# Side-chain replacements in a nanobody designed against a VRR-NUC protein

The target is a VRR-NUC domain-containing protein from Selenomonas.

Target sequence: MTEKQVERKFVKAVKEAGGLAMKFVSPGRIGVPDRIVLMPDGRIAFAEIKRPGGKLRRAQEAAHREIRTMGFPVCVIRSDTDIRTFCEFFFDA

Starting nanobody, numbered sequentially along the chain: QGQLVESGGGLVQPGGSLRLSCADAGSTFGTDALAWYRQAPGKERELVARIRYDGRINYADFVKGRFTISRDNAKSTLYLQMNSLKPEDTAMYYCARWRLSGDSFLSYWGQGTRVTVSA

Predicted starting complex, target first:
């Protein structure tokens, strides 16, 4: 499964759970997560999309840690299992 | 860490009450998402009640105020207080726990405890 396929499945699963997985861009900051996930209860989480077996770069690790330290979840999504677990964790799925 | 054990099931008359417990020795729940699911014979497993990672609680529509989910982090125990039990509540009840560890999820399921509601 390609990274693009993982991302398409993730975006679809989040929408079906009642959320919105928008592309996240922060000009001038490297390594930010690929997606910001909006939830109908007013909460957010971030998601980094990887192909199965994909690894984070050092810049991604640093950016994700900074965001988590501020109190926002950052998850790496590599598989159908990760997508399903993400939806079970954050939504009523 | 990682094994959940349910207890408190049994046989009860309609209108009765039971309190289910789910223990996870050697671990605190912290910011874990926690839930009770049930599965009746011939049916799909379904959500009963959930505590989200942020502490918000959701109940399935069929609960209609009869059940209360709660947790005691000091004892690493999740509870389900079940009141006004009906025959359709008869099922195997499972607890589930999800932990976000860094950027990855860990998920845990118990073996279940049987609840039977009959005259």
């Amino acid at each position: 499964m390609t990274e693009k396929q993982v991302e398409r499945k993730f975006v679809k699963a989040v929408k079906e759970a009642g959320g919105l997985a928008m592309k996240f861009v922060s000009p001038g900051r490297i390594g930010v997560p690929d997606r910001i996930v909006l939830m109908p209860d007013g909460r957010i989480a971030f998601a980094e999309i990887k192909r199965p077996g994909g690894k984070l770069r050092r810049a991604q690790e640093a950016a994700h840690r900074e965001i988590r330290t501020m109190g926002f979840p950052v998850c790496v999504i590599r598989s159908d299992t990760d997508i399903r677990t993400f939806c079970e964790f954050f939504f009523d799925a | 860490q990682g094994q959940l054990v349910e207890s408190g099931g049994g046989l009860v008359q309609p209108g009765g009450s039971l309190r289910l417990s789910c223990a996870d020795a050697g671990s605190t729940f912290g910011t874990d998402a926690l839930a009770w699911y049930r599965q009746a014979p011939g049916k799909e497993r379904e959500l009963v009640a959930r505590i989200r990672y942020d502490g918000r609680i959701n109940y399935a529509d069929f609960v209609k105020g009869r059940f209360t989910i709660s947790r005691d982090n000091a004892k690493s125990t999740l509870y389900l207080q079940m009141n006004s039990l009906k025959p359709e509540d008869t099922a195997m009840y499972y607890c589930a726990r999800w932990r976000l560890s860094g950027d990855s999820f860990l998920s845990y399921w118990g073996q279940g405890t049987r609840v039977t509601v009959s005259a």

All structures and binding effects described here are computed predictions that experiments would have to confirm.

Mutant 1. The replacement p.Asp103Tyr, in CDR3, ranks lower than the starting nanobody. The binder's Asp103 rests against Cys75 and Val76 in a target strand, and its backbone hydrogen-bonds to that of Val76. With tyrosine there is no reliable model of the complex. A bulky ring may keep the backbones from meeting, though that is only an inference. The starting nanobody remains the parent sequence, the one on which the next mutant is built.

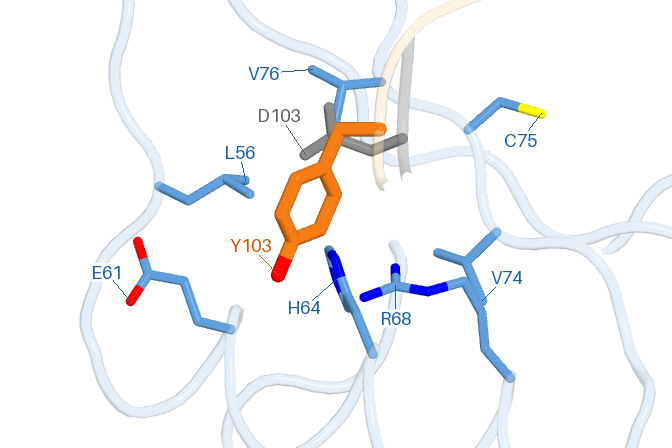
The p.Asp103Tyr site near target His64, Arg68, Cys75 and Val76, with the old side chain in gray, the new one in orange and target residues in blue. Dashes in these pictures mark polar contacts in a single prediction; the discussion ignores those that don't recur across predictions.

Mutant 2. Further along CDR3, p.Ser107Lys comes out far ahead in the prediction. Serine makes no lasting contact with the target, whereas the longer, positively charged lysine forms a salt bridge with Glu88 on a target helix. That charge pair is the likeliest source of the gain, although CDR2 also adjusts, with the binder's Tyr53 picking up a hydrogen bond to target Arg43. Lys107 becomes part of the parent sequence.

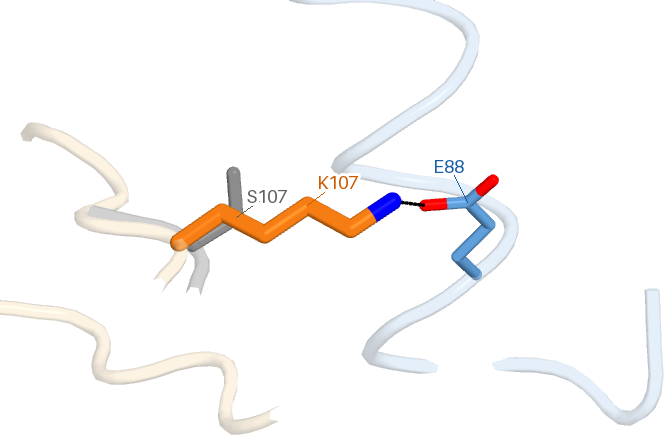
The p.Ser107Lys site with target Glu88.

Mutant 3. In CDR1, p.Ala33Gly is expected to reduce affinity sharply. The alanine methyl group sits against the ring of target Phe89, which glycine only grazes. Losing that small hydrophobic contact, and perhaps loosening the loop, appears costly in this parent sequence. Ala33 stays.

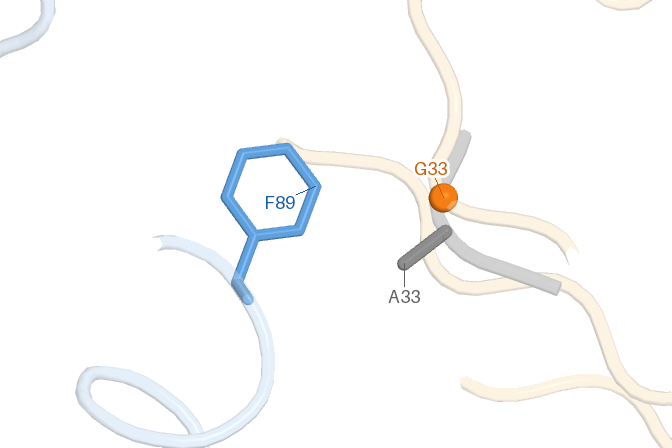
The p.Ala33Gly site with target Phe89.

Mutant 4. The CDR2 combination p.Tyr53Phe/p.Arg56Tyr/p.Asn58Glu ranks far lower than the parent sequence. Before the change, the binder's Tyr53 lies against target Arg43, Phe89 and Phe90 and hydrogen-bonds to Arg43. Binder residues Arg56 and Asn58 both touch target Asp92, the arginine through a salt bridge. The mutant cannot be placed on the target with confidence. Removing a positive charge and adding a negative one beside Asp92 is a plausible problem, but no single replacement can be blamed, and none is kept.

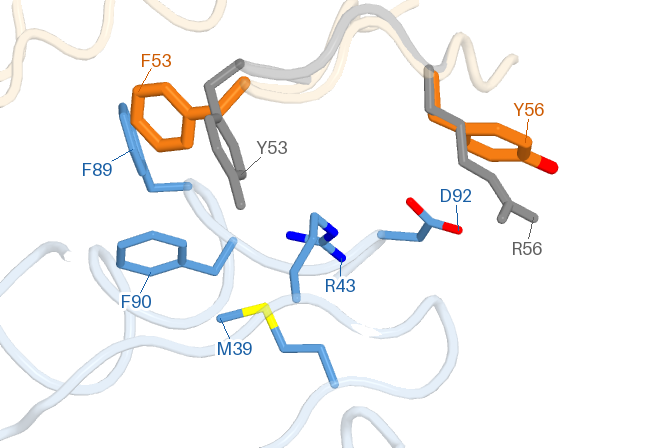
The p.Tyr53Phe and p.Arg56Tyr sites, overlaid on the parent's pose, with target Met39, Arg43, Phe89, Phe90 and Asp92.

Mutant 5. With p.Ala33Val in CDR1, the design falls far behind in the prediction. Valine still touches target Phe89, but the binder's Arg50 and Arg52 no longer rest on target Glu88 and Phe91, respectively, and its Tyr53 loses the hydrogen bond to target Arg43. The branched side chain probably takes up too much room and displaces its neighbors. The parent sequence keeps alanine.

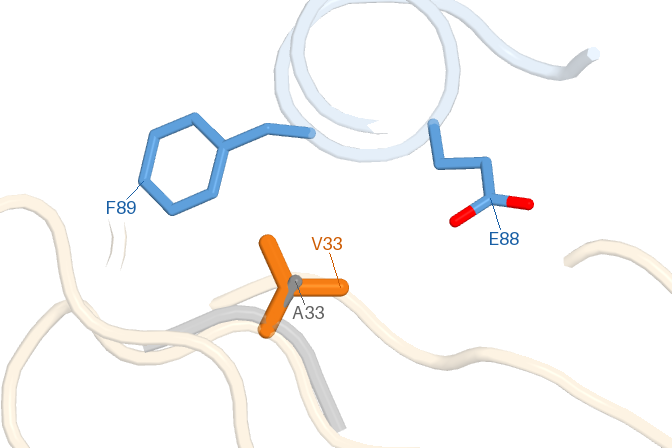
The p.Ala33Val site with target Glu88 and Phe89.

Mutant 6. At the start of CDR2, p.Arg50Leu is expected to reduce affinity greatly. The binder's Arg50 lies against target Glu88 and hydrogen-bonds to the backbone of both Glu88 and Ala93, the target's last residue. Leucine is shorter and its side chain cannot donate hydrogen bonds, which may be why no convincing bound arrangement emerges. Arg50 is retained.

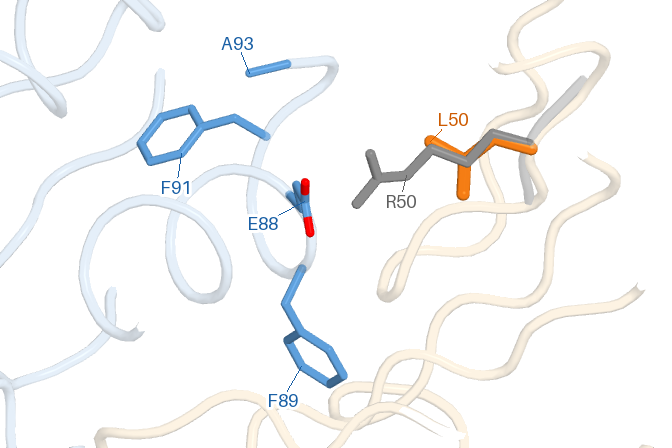
The p.Arg50Leu site, overlaid on the parent's pose, with target Glu88, Phe89, Phe91 and Ala93.

Mutant 7. Also in CDR2, p.Arg52Tyr ranks far lower. The binder's Arg52 forms salt bridges with the target loop residues Asp41 and Asp92 and leans on target Phe91, despite sitting near the target's positive Arg43. The tyrosine version has no dependable docked structure. A rigid, neutral ring seems a poor substitute for a flexible, positive side chain among these acids, and the parent sequence is unchanged.

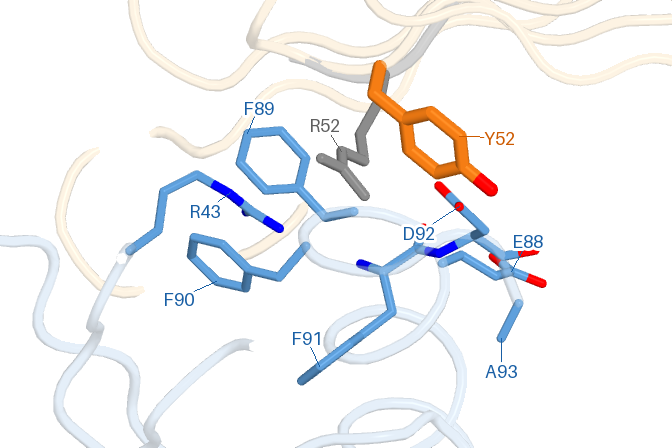
The p.Arg52Tyr site, overlaid on the parent's pose, with target Arg43 and the stretch from Glu88 to Ala93.

Mutant 8. A smaller residue at the same position, p.Arg52Ser, comes out far behind in the prediction. Serine keeps none of the arginine's contacts with target Asp41, Phe91 and Asp92, and the binder's Arg50 also loses its hydrogen bond to target Ala93. Since both a large and a small substitute fare badly, the position probably depends on arginine's mix of reach, charge and hydrogen bonding. Arg52 stays.

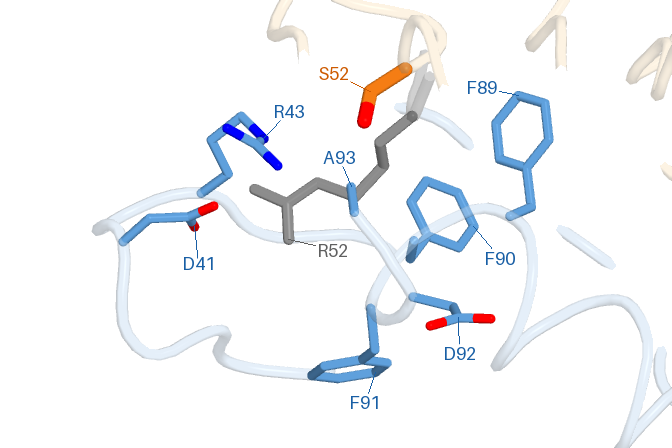
The p.Arg52Ser site with target Asp41, Arg43, Phe91 and Asp92.

Mutant 9. In CDR3, p.Phe105Leu is expected to enhance affinity. The binder's Phe105 covers a largely hydrophobic target patch made of Cys75 on a strand and Thr85, Phe86, Phe89 and Phe90 on a helix. Leucine keeps all of these except Phe90. Elsewhere, the binder's Arg52 gains a hydrogen bond to the backbone of target Phe90, its Asp54 settles against target Arg43, and its Leu100 leaves target Phe89. The smaller side chain may let CDR2 seat more closely. Leu105 joins Lys107 in the parent sequence.

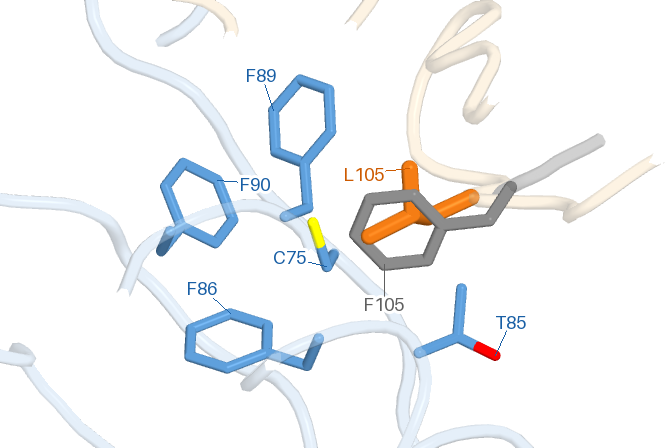
The p.Phe105Leu site with target Cys75, Thr85, Phe86, Phe89 and Phe90.

Mutant 10. Spanning CDR2 and CDR3, p.Arg50Ser/p.Asn58Ser/p.Leu100Ile ranks far lower. The binder's Ser50 lacks the arginine's hydrogen bonds to the target backbone at Glu88 and Ala93, and its Ser58 gives up a faint contact with target Asp92. At binder position 100, isoleucine touches target Phe89 where leucine touched Cys75. Mutant 6 makes the loss of Arg50 a reasonable suspect, but the effects cannot be separated here. All three replacements are dropped.

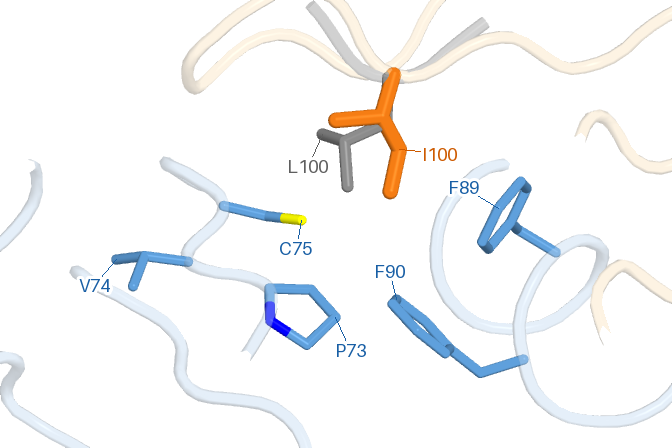
The p.Leu100Ile site with target Pro73, Val74, Cys75, Phe89 and Phe90.

Mutant 11. With one change in each CDR, p.Ala33Ser/p.Arg52Tyr/p.Lys107Asn lands far behind in the prediction. The binder's Ser33 still meets target Phe89. Its Tyr52 lies on target Phe91 and Asp92 and hydrogen-bonds to the Phe91 backbone, but the arginine's salt bridges are gone, as is the one from binder position 107 to target Glu88. The result agrees with mutants 2 and 7, though it says little about serine at position 33. The parent sequence stands.

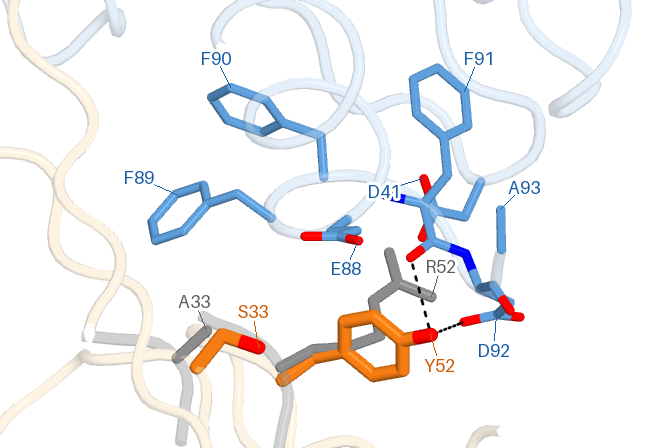
The p.Arg52Tyr and p.Ala33Ser sites with target Asp41 and the stretch from Glu88 to Ala93.

Mutant 12. The CDR2 replacement p.Asp54Gln is expected to reduce affinity by a wide margin. The binder's Asp54 forms a salt bridge with target Arg43 while lying close to the like charge of target Asp41. Neutral glutamine still touches Arg43 but removes both the attraction and the repulsion. In this parent sequence the attraction seems to matter more, and Asp54 stays.

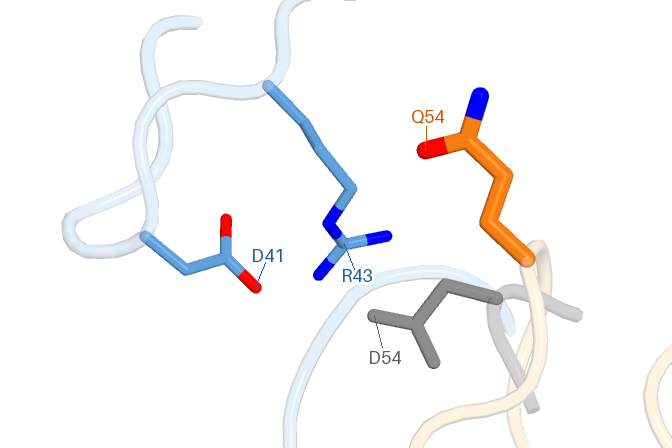
The p.Asp54Gln site with target Asp41 and Arg43.

Mutant 13. In CDR3, p.Leu106Asn ranks about level with the parent sequence. Leucine and asparagine each only brush target Thr85, which probably explains why trading a hydrophobic side chain for a polar one matters so little. The replacement is not carried forward.

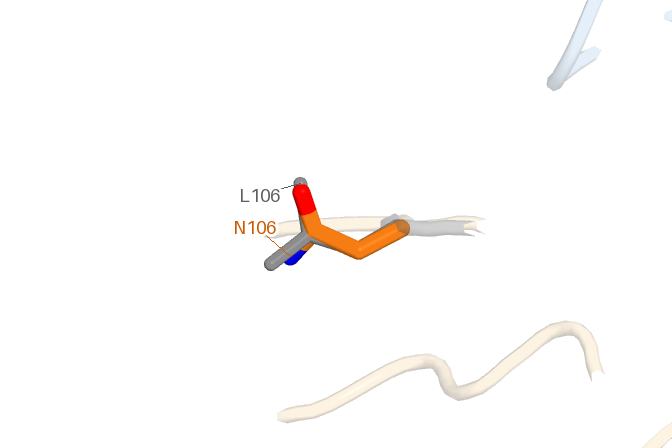
The p.Leu106Asn site, with no target residue close enough to be drawn.

Mutant 14. Next door, p.Leu105Tyr comes out far behind in the prediction. The binder's Leu105 nestles among target Cys75, Thr85, Phe86 and Phe89, while tyrosine yields no trustworthy model of the complex. Phenylalanine could occupy this patch, so the ring alone is unlikely to be the whole cause. The hydroxyl adds length and may be buried without a hydrogen-bonding partner. Leu105 is kept.

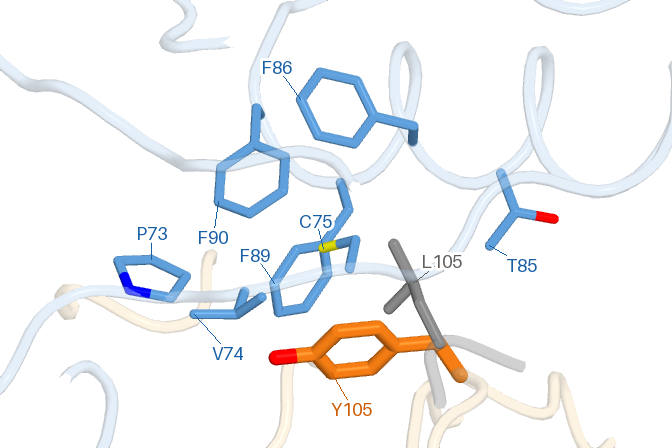
The p.Leu105Tyr site with target Cys75, Thr85, Phe86, Phe89 and Phe90.

Mutant 15. Back in CDR2, p.Tyr53Asp ranks lower. The tyrosine ring lies against target Phe89 and Phe90, whereas aspartate finds no stable partner. The binder's Arg52 rearranges, gaining hydrogen bonds to the target backbone at Glu88, Phe89 and Phe91 while losing its links to Phe90 and Asp41. These new bonds apparently fall short of replacing the aromatic contact, and Tyr53 remains.

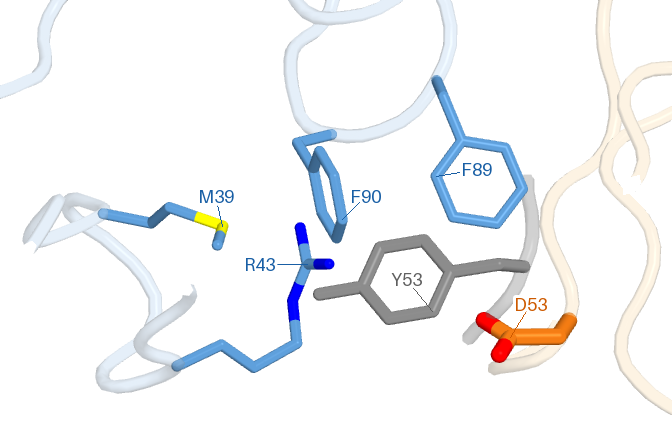
The p.Tyr53Asp site with target Met39, Arg43, Phe89 and Phe90.

Mutant 16. At the same position, p.Tyr53Ser is expected to reduce affinity steeply. Serine also loses touch with target Phe89 and Phe90, and the binder's Arg52 again lets go of target Asp41 and Phe90. Both mutants suggest that this spot needs a large ring, although the contacts do not explain why serine costs more than aspartate. The parent sequence is unchanged.

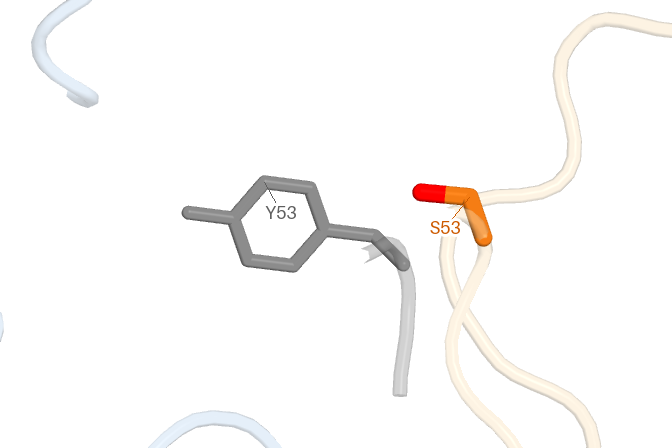
The p.Tyr53Ser site, with the parent overlaid on the mutant's pose and no target residue close enough to be drawn.

Mutant 17. Across CDR1 and CDR2, p.Thr31Asn/p.Ala33Gly/p.Asp54Gln comes out ahead in the prediction. The binder's Asn31 skims target Phe89, where threonine had no steady contact, and its Gly33 touches that ring more lightly than alanine did. Its Gln54 rests on target Arg43 without the former salt bridge. Meanwhile, the binder's Tyr53 gains contacts with target Met39 and Pro73 and a backbone hydrogen bond with target Arg43, while its Arg52 loses the salt bridges to target Asp41 and Asp92. Gly33 and Gln54 each ranked far lower alone, so their effects seem to depend on context, perhaps because the combination lets Tyr53 settle further onto the target. No one replacement can take the credit, and all three are kept.

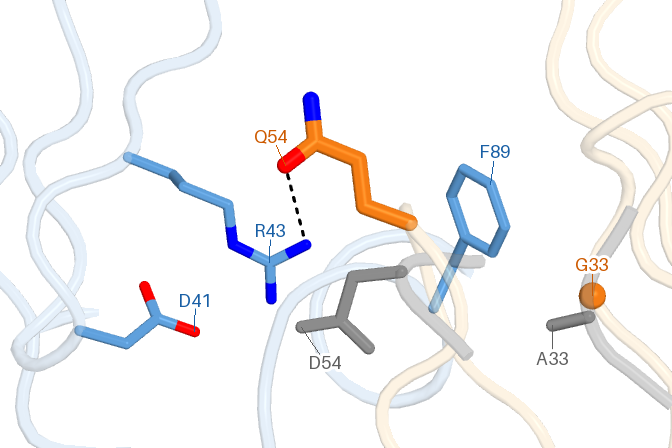
The p.Asp54Gln and p.Ala33Gly sites with target Asp41, Arg43 and Phe89.

The best design overall is mutant 17, which carries p.Thr31Asn/p.Ala33Gly/p.Asp54Gln/p.Phe105Leu/p.Ser107Lys relative to the starting nanobody. It ranks far higher than the start, and its interface is predicted with confidence.

Final sequence: QGQLVESGGGLVQPGGSLRLSCADAGSTFGNDGLAWYRQAPGKERELVARIRYQGRINYADFVKGRFTISRDNAKSTLYLQMNSLKPEDTAMYYCARWRLSGDSLLKYWGQGTRVTVSA

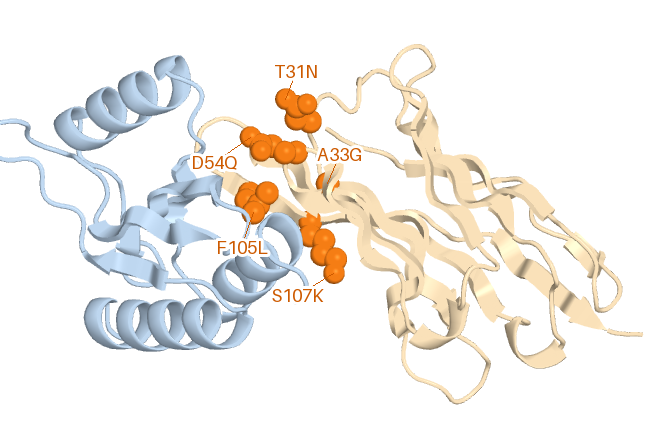
The whole final complex, with the target in pale blue, the binder in pale orange and the side chains that differ from the start as orange spheres.

The predictions favor a binder that covers the hydrophobic surface around target Cys75, Phe89 and Phe90 and surrounds it with polar contacts. On the binder, that means a tyrosine ring at position 53 and a moderately sized hydrophobic residue at 105, where leucine ranks above phenylalanine. Its Trp98 and Leu100 add to this cover, although neither is varied alone.

Around that core, the predictions favor long, positive binder side chains: Lys107 to pair with target Glu88, and Arg50 and Arg52 to hydrogen-bond to the backbone near the target's C-terminus. They also prefer aspartate to tyrosine at binder position 103, which in the final model pairs its backbone with target Val76, hydrogen-bonds to target His64 and forms a salt bridge with target Arg68.

The binder changes they disfavor are removing Arg50 or Arg52, shrinking Tyr53 to a small polar residue, and placing valine at 33 or tyrosine at 103 or 105. Position 106 tolerates either leucine or asparagine. Gly33 and Gln54 are disfavored singly and come out ahead only when introduced together with Asn31.